# Tuning a minibinder against an Actinomycetes Roadblock/LC7 domain-containing protein

Target sequence: MFKRRKQRDPQPARSARGGVFDGLRGQVLHLDPAADGMARTPSSSLVWGGMMETAHPNGTASLVCLRNGTTSLYTSTGGGIIGGGAHAAVVSANEAFLAELTAHATSMRPDTDESLPAEGRVVLRALTYDGPMIFEAAEDDLGYHRSVLSPVFHAAHEVITQLRLLDEHRSPDQ

Starting binder: MIEELFKELLEAIKEEKPEEIEKALDKLVEAMKKAGDPDWFKIYPFNFSPDPEALEKAVKILEEKYEYYKENR

The two are predicted to dock like this:
Amino acid sequence: MFKRRKQRDPQPARSARGGVFDGLRGQVLHLDPAADGMARTPSSSLVWGGMMETAHPNGTASLVCLRNGTTSLYTSTGGGIIGGGAHAAVVSANEAFLAELTAHATSMRPDTDESLPAEGRVVLRALTYDGPMIFEAAEDDLGYHRSVLSPVFHAAHEVITQLRLLDEHRSPDQ
Amino acid sequence: MIEELFKELLEAIKEEKPEEIEKALDKLVEAMKKAGDPDWFKIYPFNFSPDPEALEKAVKILEEKYEYYKENR
């Protein structure tokens, strides 16, 4: 209900909200890019999607960016911003984030653990045609430019900024 | 001033006004980015929870960061 951002509705049971988040997240982690219009071609970049998962005291936020333009933010408490791919600023931010992931993929490792980060940690995921890749670090190290993947973290946050600006545009020209 | 925007955010949270919380959060984050304040990323995610209990925990942490920021800036 906070996803409609101006209304307060009775909250669903916490287990039901966790199930929706887990379901959406699981769909992305197991997505077949060929089935979603992202089949590999000779000119394709290795990375076809990316995620940033941030653990904070009130839950986990999972940012999802796909090459087909899909750009969404989910929260473990049942909120989120979905469907930003029609707007140029969001498209540009999505593309920049995926480019940063591609540029830093050699600093990531094969992703064999789909676990959410512990509090204070961030997980960056590259969805690649050679299998998923992962990098985990303290949020402070990423945010304060102390990590090799700090540029990826900041590009991901630019996507979040553009999604929030899009979500606010119902109050035009303020 | 960033300090005033912090107070506005905390007041909006206390008054439980979701629309005001979102506006105050965005204003604070933008001001911190413009000022080159490195802590903006620590503030941004706190308002995504619809759970009142989780929000109260987030407010406590936000108040601690506000007092730390005020004392150490």

All structures and binding outcomes here are predictions from modelled interfaces, not measurements.

## The binder's loop and the helices before it

Trial 1 makes the substitution D51N in the loop after the binder's helix 3, where Asp51 only grazes target Arg17. Predicted affinity holds steady, so the starting design remains the current lead. Asn51 finds no lasting partner, and the charge it gives up was probably contributing little.

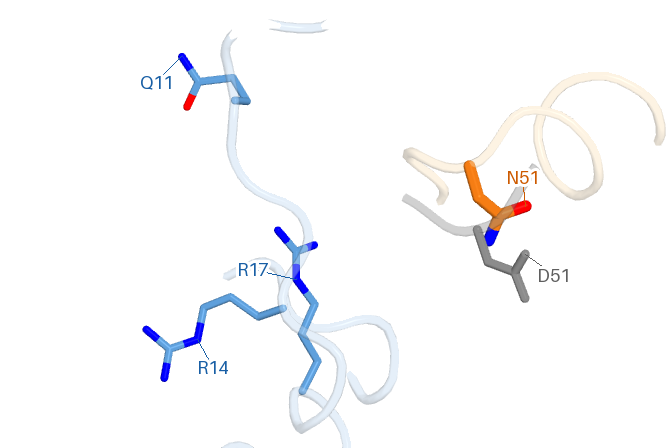
D51N near target Gln11, Arg14 and Arg17, with the old side chain gray, the new one orange and target residues blue. In every panel, a dashed line is a polar contact in that particular model; only those that persist from model to model count as bonds in the text.

Trial 2 tests Y44F in helix 3, where Tyr44 rests against target Ile160 and Arg164. Predicted affinity is essentially unchanged. Phe44 keeps those contacts and adds target His157, while binder Lys33 trades a hydrogen bond to target Thr161 for a salt bridge with Glu158. In this pose the ring seems to matter more than its hydroxyl.

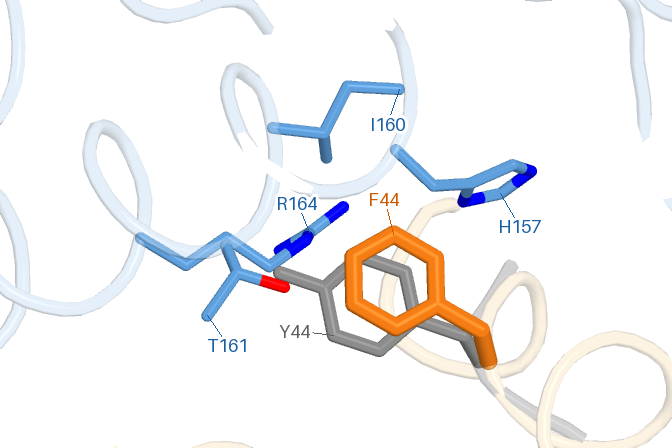
Y44F with target His157, Ile160, Thr161 and Arg164.

Trial 3 combines P18V, E22N and L25V in helix 2. Pro18 has no stable target contact, Glu22 brushes target Arg164 and Glu168, and Leu25 brushes Arg164. Together they leave predicted affinity level. The replacements stay just as peripheral, which probably explains the indifference.

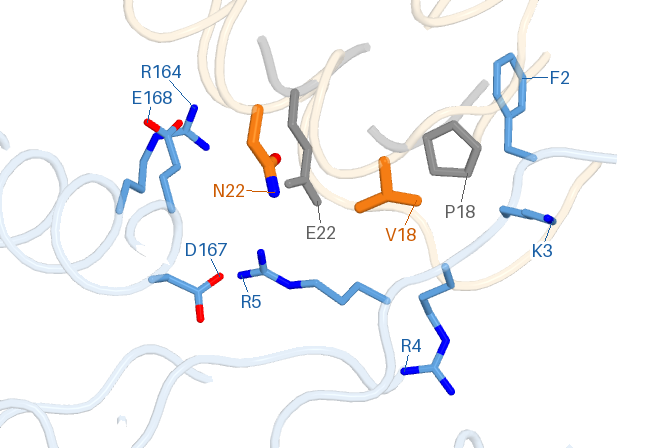
E22N and P18V, with target residues including Arg164, Asp167 and Glu168.

Trial 4 brings V29I and E30V in helix 2, plus S49M in the loop. Val29 makes no regular contact, Glu30 skims target Thr161, and Ser49 lies against target Asn58. Predicted affinity rises, and this becomes the current lead.

The binder shifts, with Ile29 lightly touching target Thr161, Val30 lightly touching Thr161 and Leu165, and Met49 still on Asn58. Binder Lys33 gains a salt bridge to target Glu158, and binder Asp26 and Pro45 settle against target Arg164, with Pro45 leaving His56. A less polar helix face may suit the surface around target Leu165, but no single substitution can take the credit.

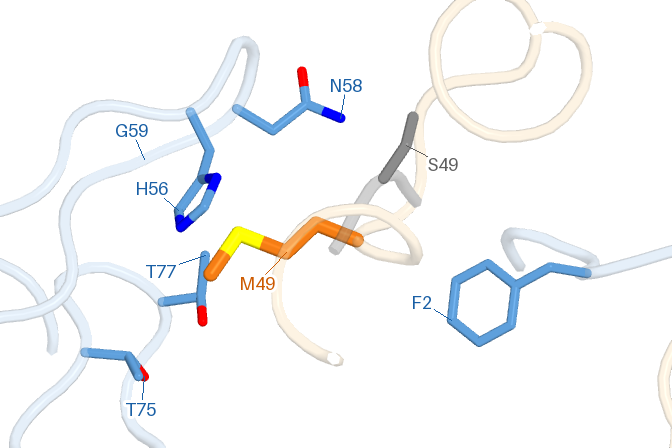
S49M near target His56, Asn58, Thr75 and Thr77, with the old binder laid onto the new pose.

Trial 5 tries L55Y in helix 4, at a leucine with no persistent target contact. The substitution is predicted to diminish binding. Tyr55 makes no steady contact either, so direct interactions don't explain the loss. The pose does move, perhaps because the larger ring disturbs the binder's own packing.

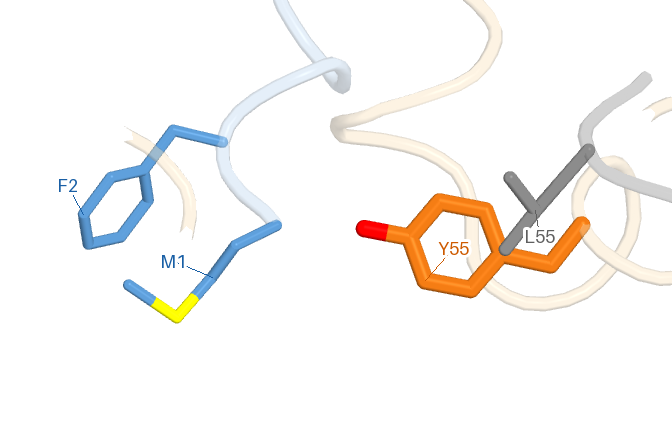
L55Y with target Met1 and Phe2.

## The Asp140 and Tyr144 patch, and the loop at Asn58

Trial 6 pairs P38G with M49S. Binder Pro38 sits against target Tyr144, and Met49 against target Asn58. Predicted affinity stays about where it was. Both smaller residues only graze their former partners. In the shifted pose, binder Phe46 gains a backbone hydrogen bond to target Asn58 but leaves Leu73, and binder Asn47 loses its hydrogen bond to target His56. Gains and losses may roughly cancel.

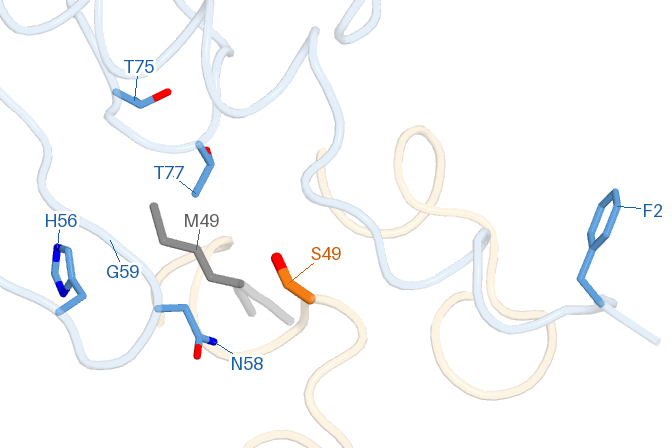
M49S near target His56, Asn58, Thr75 and Thr77.

Trial 7 introduces I13V and F41Y. Ile13, in helix 1, has no stable target contact, whereas Phe41 nestles among target Glu139, Asp140, Gly143, Tyr144 and Phe153. Predicted affinity falls.

Tyr41 hydrogen-bonds to target Asp140 but no longer packs against Tyr144. As the pose shifts, binder Lys42 swaps its salt bridge with Asp140 for a hydrogen bond to Tyr144. The new hydroxyl may be displacing a better partner for that carboxylate, although I13V could also have a cost within the binder.

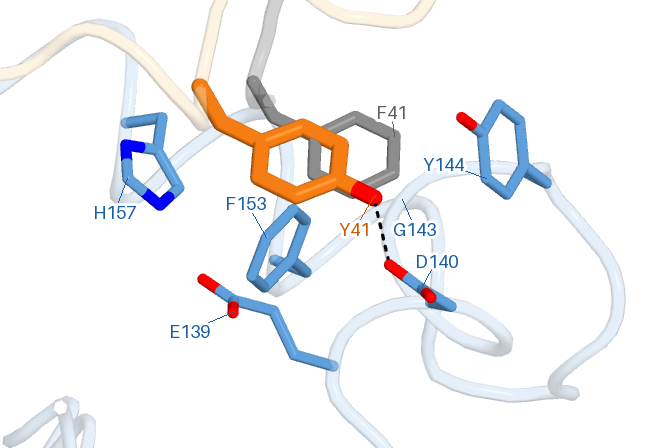
F41Y among target Glu139, Asp140, Gly143, Tyr144, Phe153 and His157.

Trial 8 makes K42F alone, replacing the lysine that forms the salt bridge with target Asp140. Predicted affinity falls sharply, and the variant cannot be placed on the target with confidence. There are therefore no reliable new contacts to read. The likely problem is that phenylalanine cannot pair with a carboxylate and puts a bulky nonpolar ring beside it.

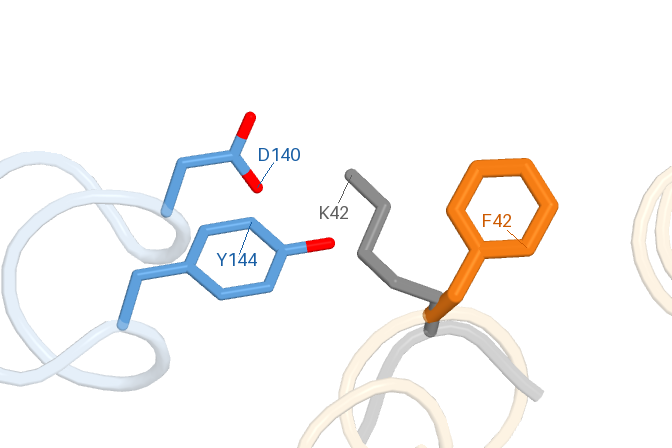
K42F beside target Asp140 and Tyr144, with the variant laid onto the earlier design's pose.

Trial 9 restores two starting residues through V30E and M49S. In the current lead, Val30 lightly touches target Thr161 and Leu165, and Met49 lies on Asn58. The pair is predicted to diminish binding.

Glu30 has no steady contact, while Ser49 packs against target Asn58 and Thr77. The pose moves, costing binder Asp26 and Pro45 their packing on target Arg164, and binder Asn47 its hydrogen bond to target His56. Since M49S was tolerated in trial 6, suspicion falls on Glu30, though the accompanying substitutions differ.

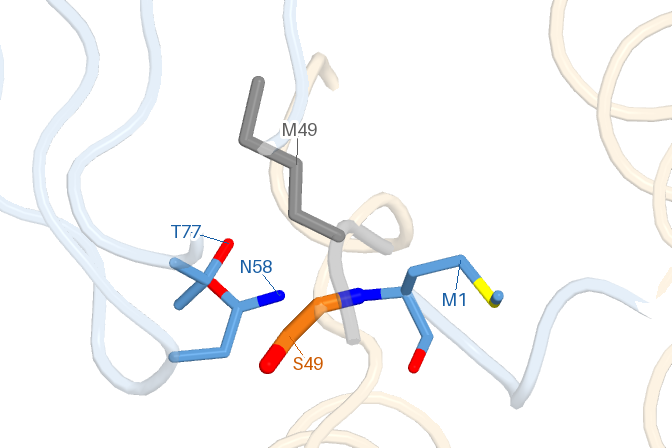
M49S with target Met1, Asn58 and Thr77, the old binder laid onto the new pose.

Trial 10 groups E22Y, F41H and N47T. Glu22 is at the fringe near target Arg164 and Glu168, Phe41 occupies its site by target Tyr144 and Phe153, and Asn47 hydrogen-bonds to target His56. Here predicted affinity falls.

Tyr22 stays peripheral. His41 hydrogen-bonds to target Asp140 but loses Glu139, and Thr47 gives up the His56 bond and merely grazes Arg164. Binder Phe46 also leaves target His56 and Ala61, and new contacts elsewhere apparently don't compensate. Blame can't be assigned, but both more polar rings tried at position 41 have appeared in variants with lower predicted affinity.

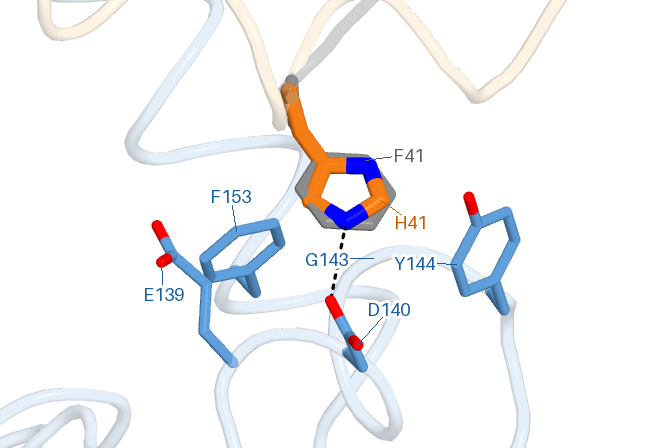
F41H among target Glu139, Asp140, Gly143, Tyr144 and Phe153.

## Helix 3 between His154 and the target's strands

Trial 11 combines W40Y and D51N. Binder Trp40 lies against target His154 and His157, and Asp51 now rests on target Asn58. The combination is predicted to boost binding and becomes the current lead.

Tyr40 retains both histidine contacts and adds a hydrogen bond to His154, while Asn51 stays on Asn58. The pose adjusts, letting binder Lys33 bond to the backbone of target His157, and binder Pro45 move from target Arg164 back to His56. Tyrosine plausibly suits the histidines by offering both a ring and a well-placed hydroxyl. D51N was neutral in trial 1, but its surroundings have changed, so it may share the credit.

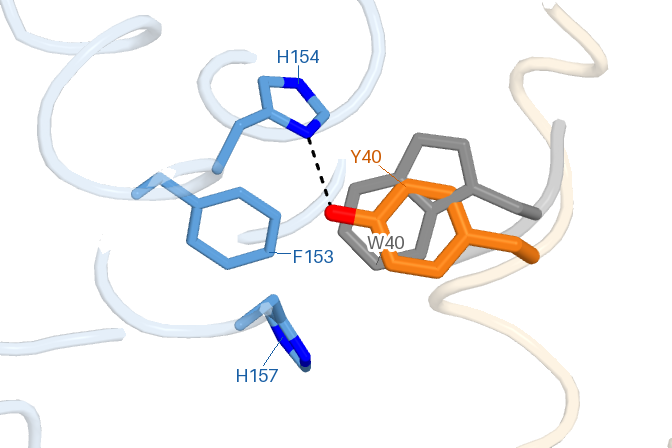
W40Y with target Phe153, His154 and His157.

Trial 12 applies V30T, Y44W and F48L. Val30 skims target Thr161 and Leu165, Tyr44 now packs on His157 and hydrogen-bonds to Thr161, and Phe48 covers Leu73 and Thr75 on the target's strands. Predicted affinity falls for this set.

Thr30 and Leu48 keep their predecessors' contacts. Trp44 packs against target His157 and Ile160 without the Thr161 bond, and binder Glu22 ends up near the like-charged target Asp167. The bulkier ring or the more polar residue at position 30 could be responsible, but this variant cannot separate the three changes.

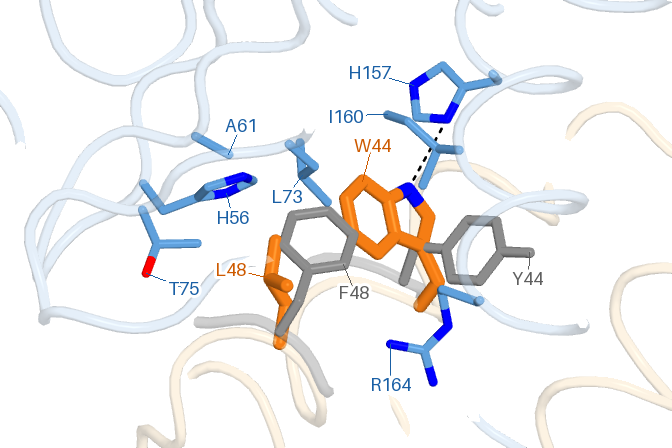
Y44W and F48L, with target residues including Leu73, Thr75, His157 and Ile160.

Trial 13 takes F48L by itself, again replacing the ring that covers target Leu73 and Thr75. Predicted affinity rises, and the variant takes over as the current lead.

Leu48 packs only against Thr75. Binder Asn47 gains a hydrogen bond to target Arg164, while binder Glu22 loses a salt bridge to that arginine. A smaller hydrophobic side chain may let helix 3 sit more comfortably. The result also suggests that the loss in trial 12 comes from V30T, Y44W or their combination with Leu48.

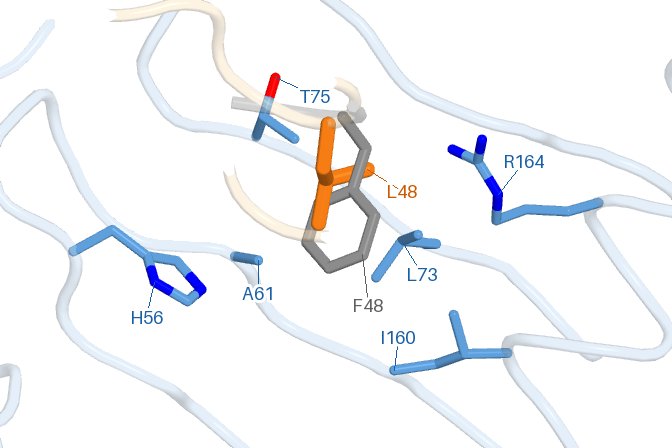
F48L with target His56, Ala61, Leu73, Thr75, Ile160 and Arg164.

## Around His56, Ile160 and Arg164

Trial 14 pairs E22N with P45G. Binder Glu22 sits close to the like-charged target Glu168, and Pro45 presses on target His56. These substitutions are predicted to diminish binding.

Asn22 only brushes target Arg164 and Glu168, and Gly45 hardly reaches His56. Binder Tyr44 loses its packing on target His157 and Ile160, and Leu48 comes off Thr75. Replacing rigid proline with flexible glycine may loosen this stretch of helix 3, outweighing any relief of charge repulsion.

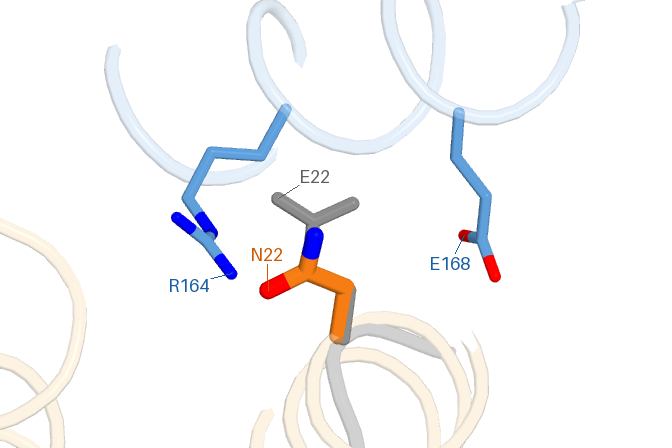
E22N with target Arg164 and Glu168.

Trial 15 repeats E22N, this time with A54T. Glu22 again starts beside target Glu168, and Ala54, in helix 4, has no regular target contact. Predicted affinity falls.

Asn22 hydrogen-bonds to target Arg164 and Thr54 grazes target Pro57, but binder Leu48 again loses Thr75. That lost packing may matter more than the new bond. E22N was part of a neutral set in trial 3 and is never tested alone, so its own effect is uncertain.

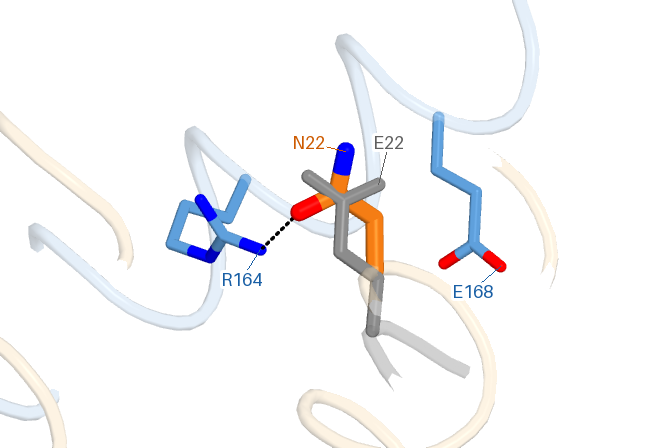
E22N beside target Arg164 and Glu168.

Trial 16 makes I29A and Y44R. Ile29 lightly touches target Thr161, and Tyr44 lies across target His157 and Ile160. The pair is predicted to diminish binding severely.

Ala29 has no steady contact. Arg44 keeps the packing partners and hydrogen-bonds to target Thr161 and to His157, including its backbone. However, the pose shifts, binder Lys33 loses its own bonds to those same residues, and binder Pro45 leaves target His56. Arginine may simply take over Lys33's partners while bringing a charge onto hydrophobic Ile160. Shrinking Ile29 could also weaken the binder's internal packing.

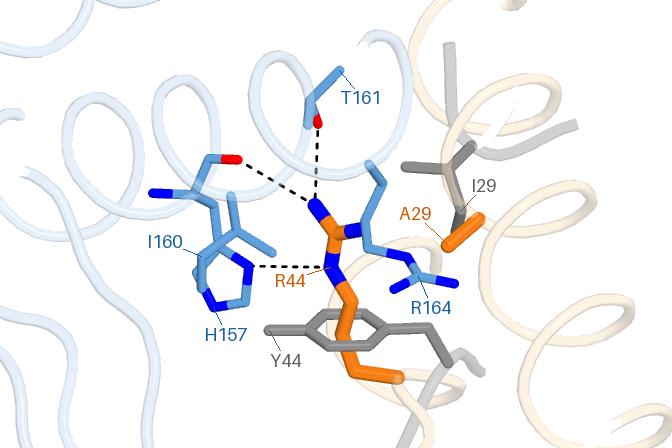
Y44R and I29A with target His157, Ile160, Thr161 and Arg164.

Trial 17 combines K23F, L25M and Y44D. Lys23 just reaches target Glu168, Leu25 just reaches Arg164, and Tyr44 packs against His157 and Ile160. Predicted affinity falls.

Phe23 remains marginal and Met25 has no stable contact. Asp44 abandons both of tyrosine's partners to pack against and hydrogen-bond with target His56. Binder Pro45 loses His56, Asn47 loses its bond to target Arg164, and Leu48 leaves Thr75. A short, charged side chain is probably a poor cover for target Ile160, though the other substitutions may contribute.

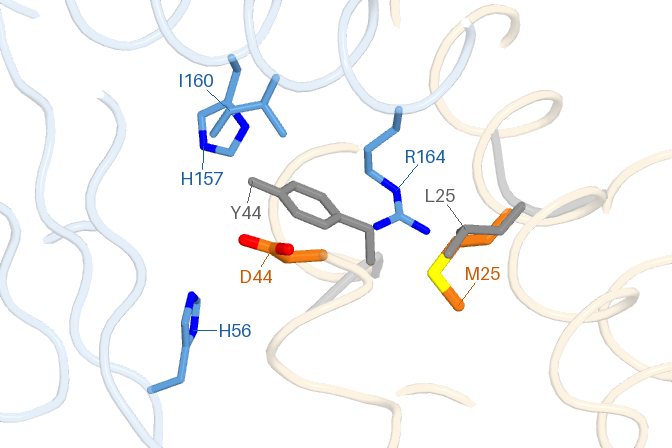
Y44D and L25M with target His56, His157, Ile160 and Arg164.

## What this target wants from a binder

The best design is the one from trial 13, carrying V29I, E30V, W40Y, F48L, S49M and D51N. Its predicted affinity is far above the starting binder's, and its interface is modelled with confidence.

Final binder: MIEELFKELLEAIKEEKPEEIEKALDKLIVAMKKAGDPDYFKIYPFNLMPNPEALEKAVKILEEKYEYYKENR

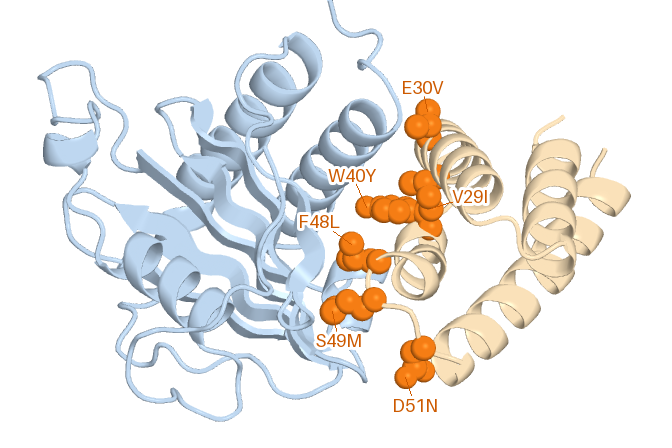
The whole final complex, with the target pale blue, the binder pale orange and side chains that differ from the start as orange spheres.

The predictions favor an interface built around the binder's helix 3. The clearest single-substitution evidence supports keeping Lys42 opposite target Asp140 and choosing leucine over phenylalanine at position 48, against target Thr75. Grouped substitutions point to phenylalanine at 41 beside target Tyr144 and Phe153, tyrosine at 40 for target His154 and His157, and proline at 45 against target His56. Position 44 appears to want a tyrosine- or phenylalanine-sized ring over target Ile160.

In helix 2, the favored design pairs Lys33 with target Glu158 and Asp26 with target Arg164, and has nonpolar residues at 29 and 30. In the loop, Met49 spreads over the target's strands around His56, Ala61 and Thr75, while Pro50 and Asn51 hydrogen-bond to target Asn58.

The predictions argue against losing the charge at 42 or putting tyrosine at 55, and more tentatively against polar rings at 41, glycine at 45, and tryptophan or charged residues at 44. Be wary of a new hydrogen bond that displaces an existing interaction, since several variants gain one and still fall in predicted affinity.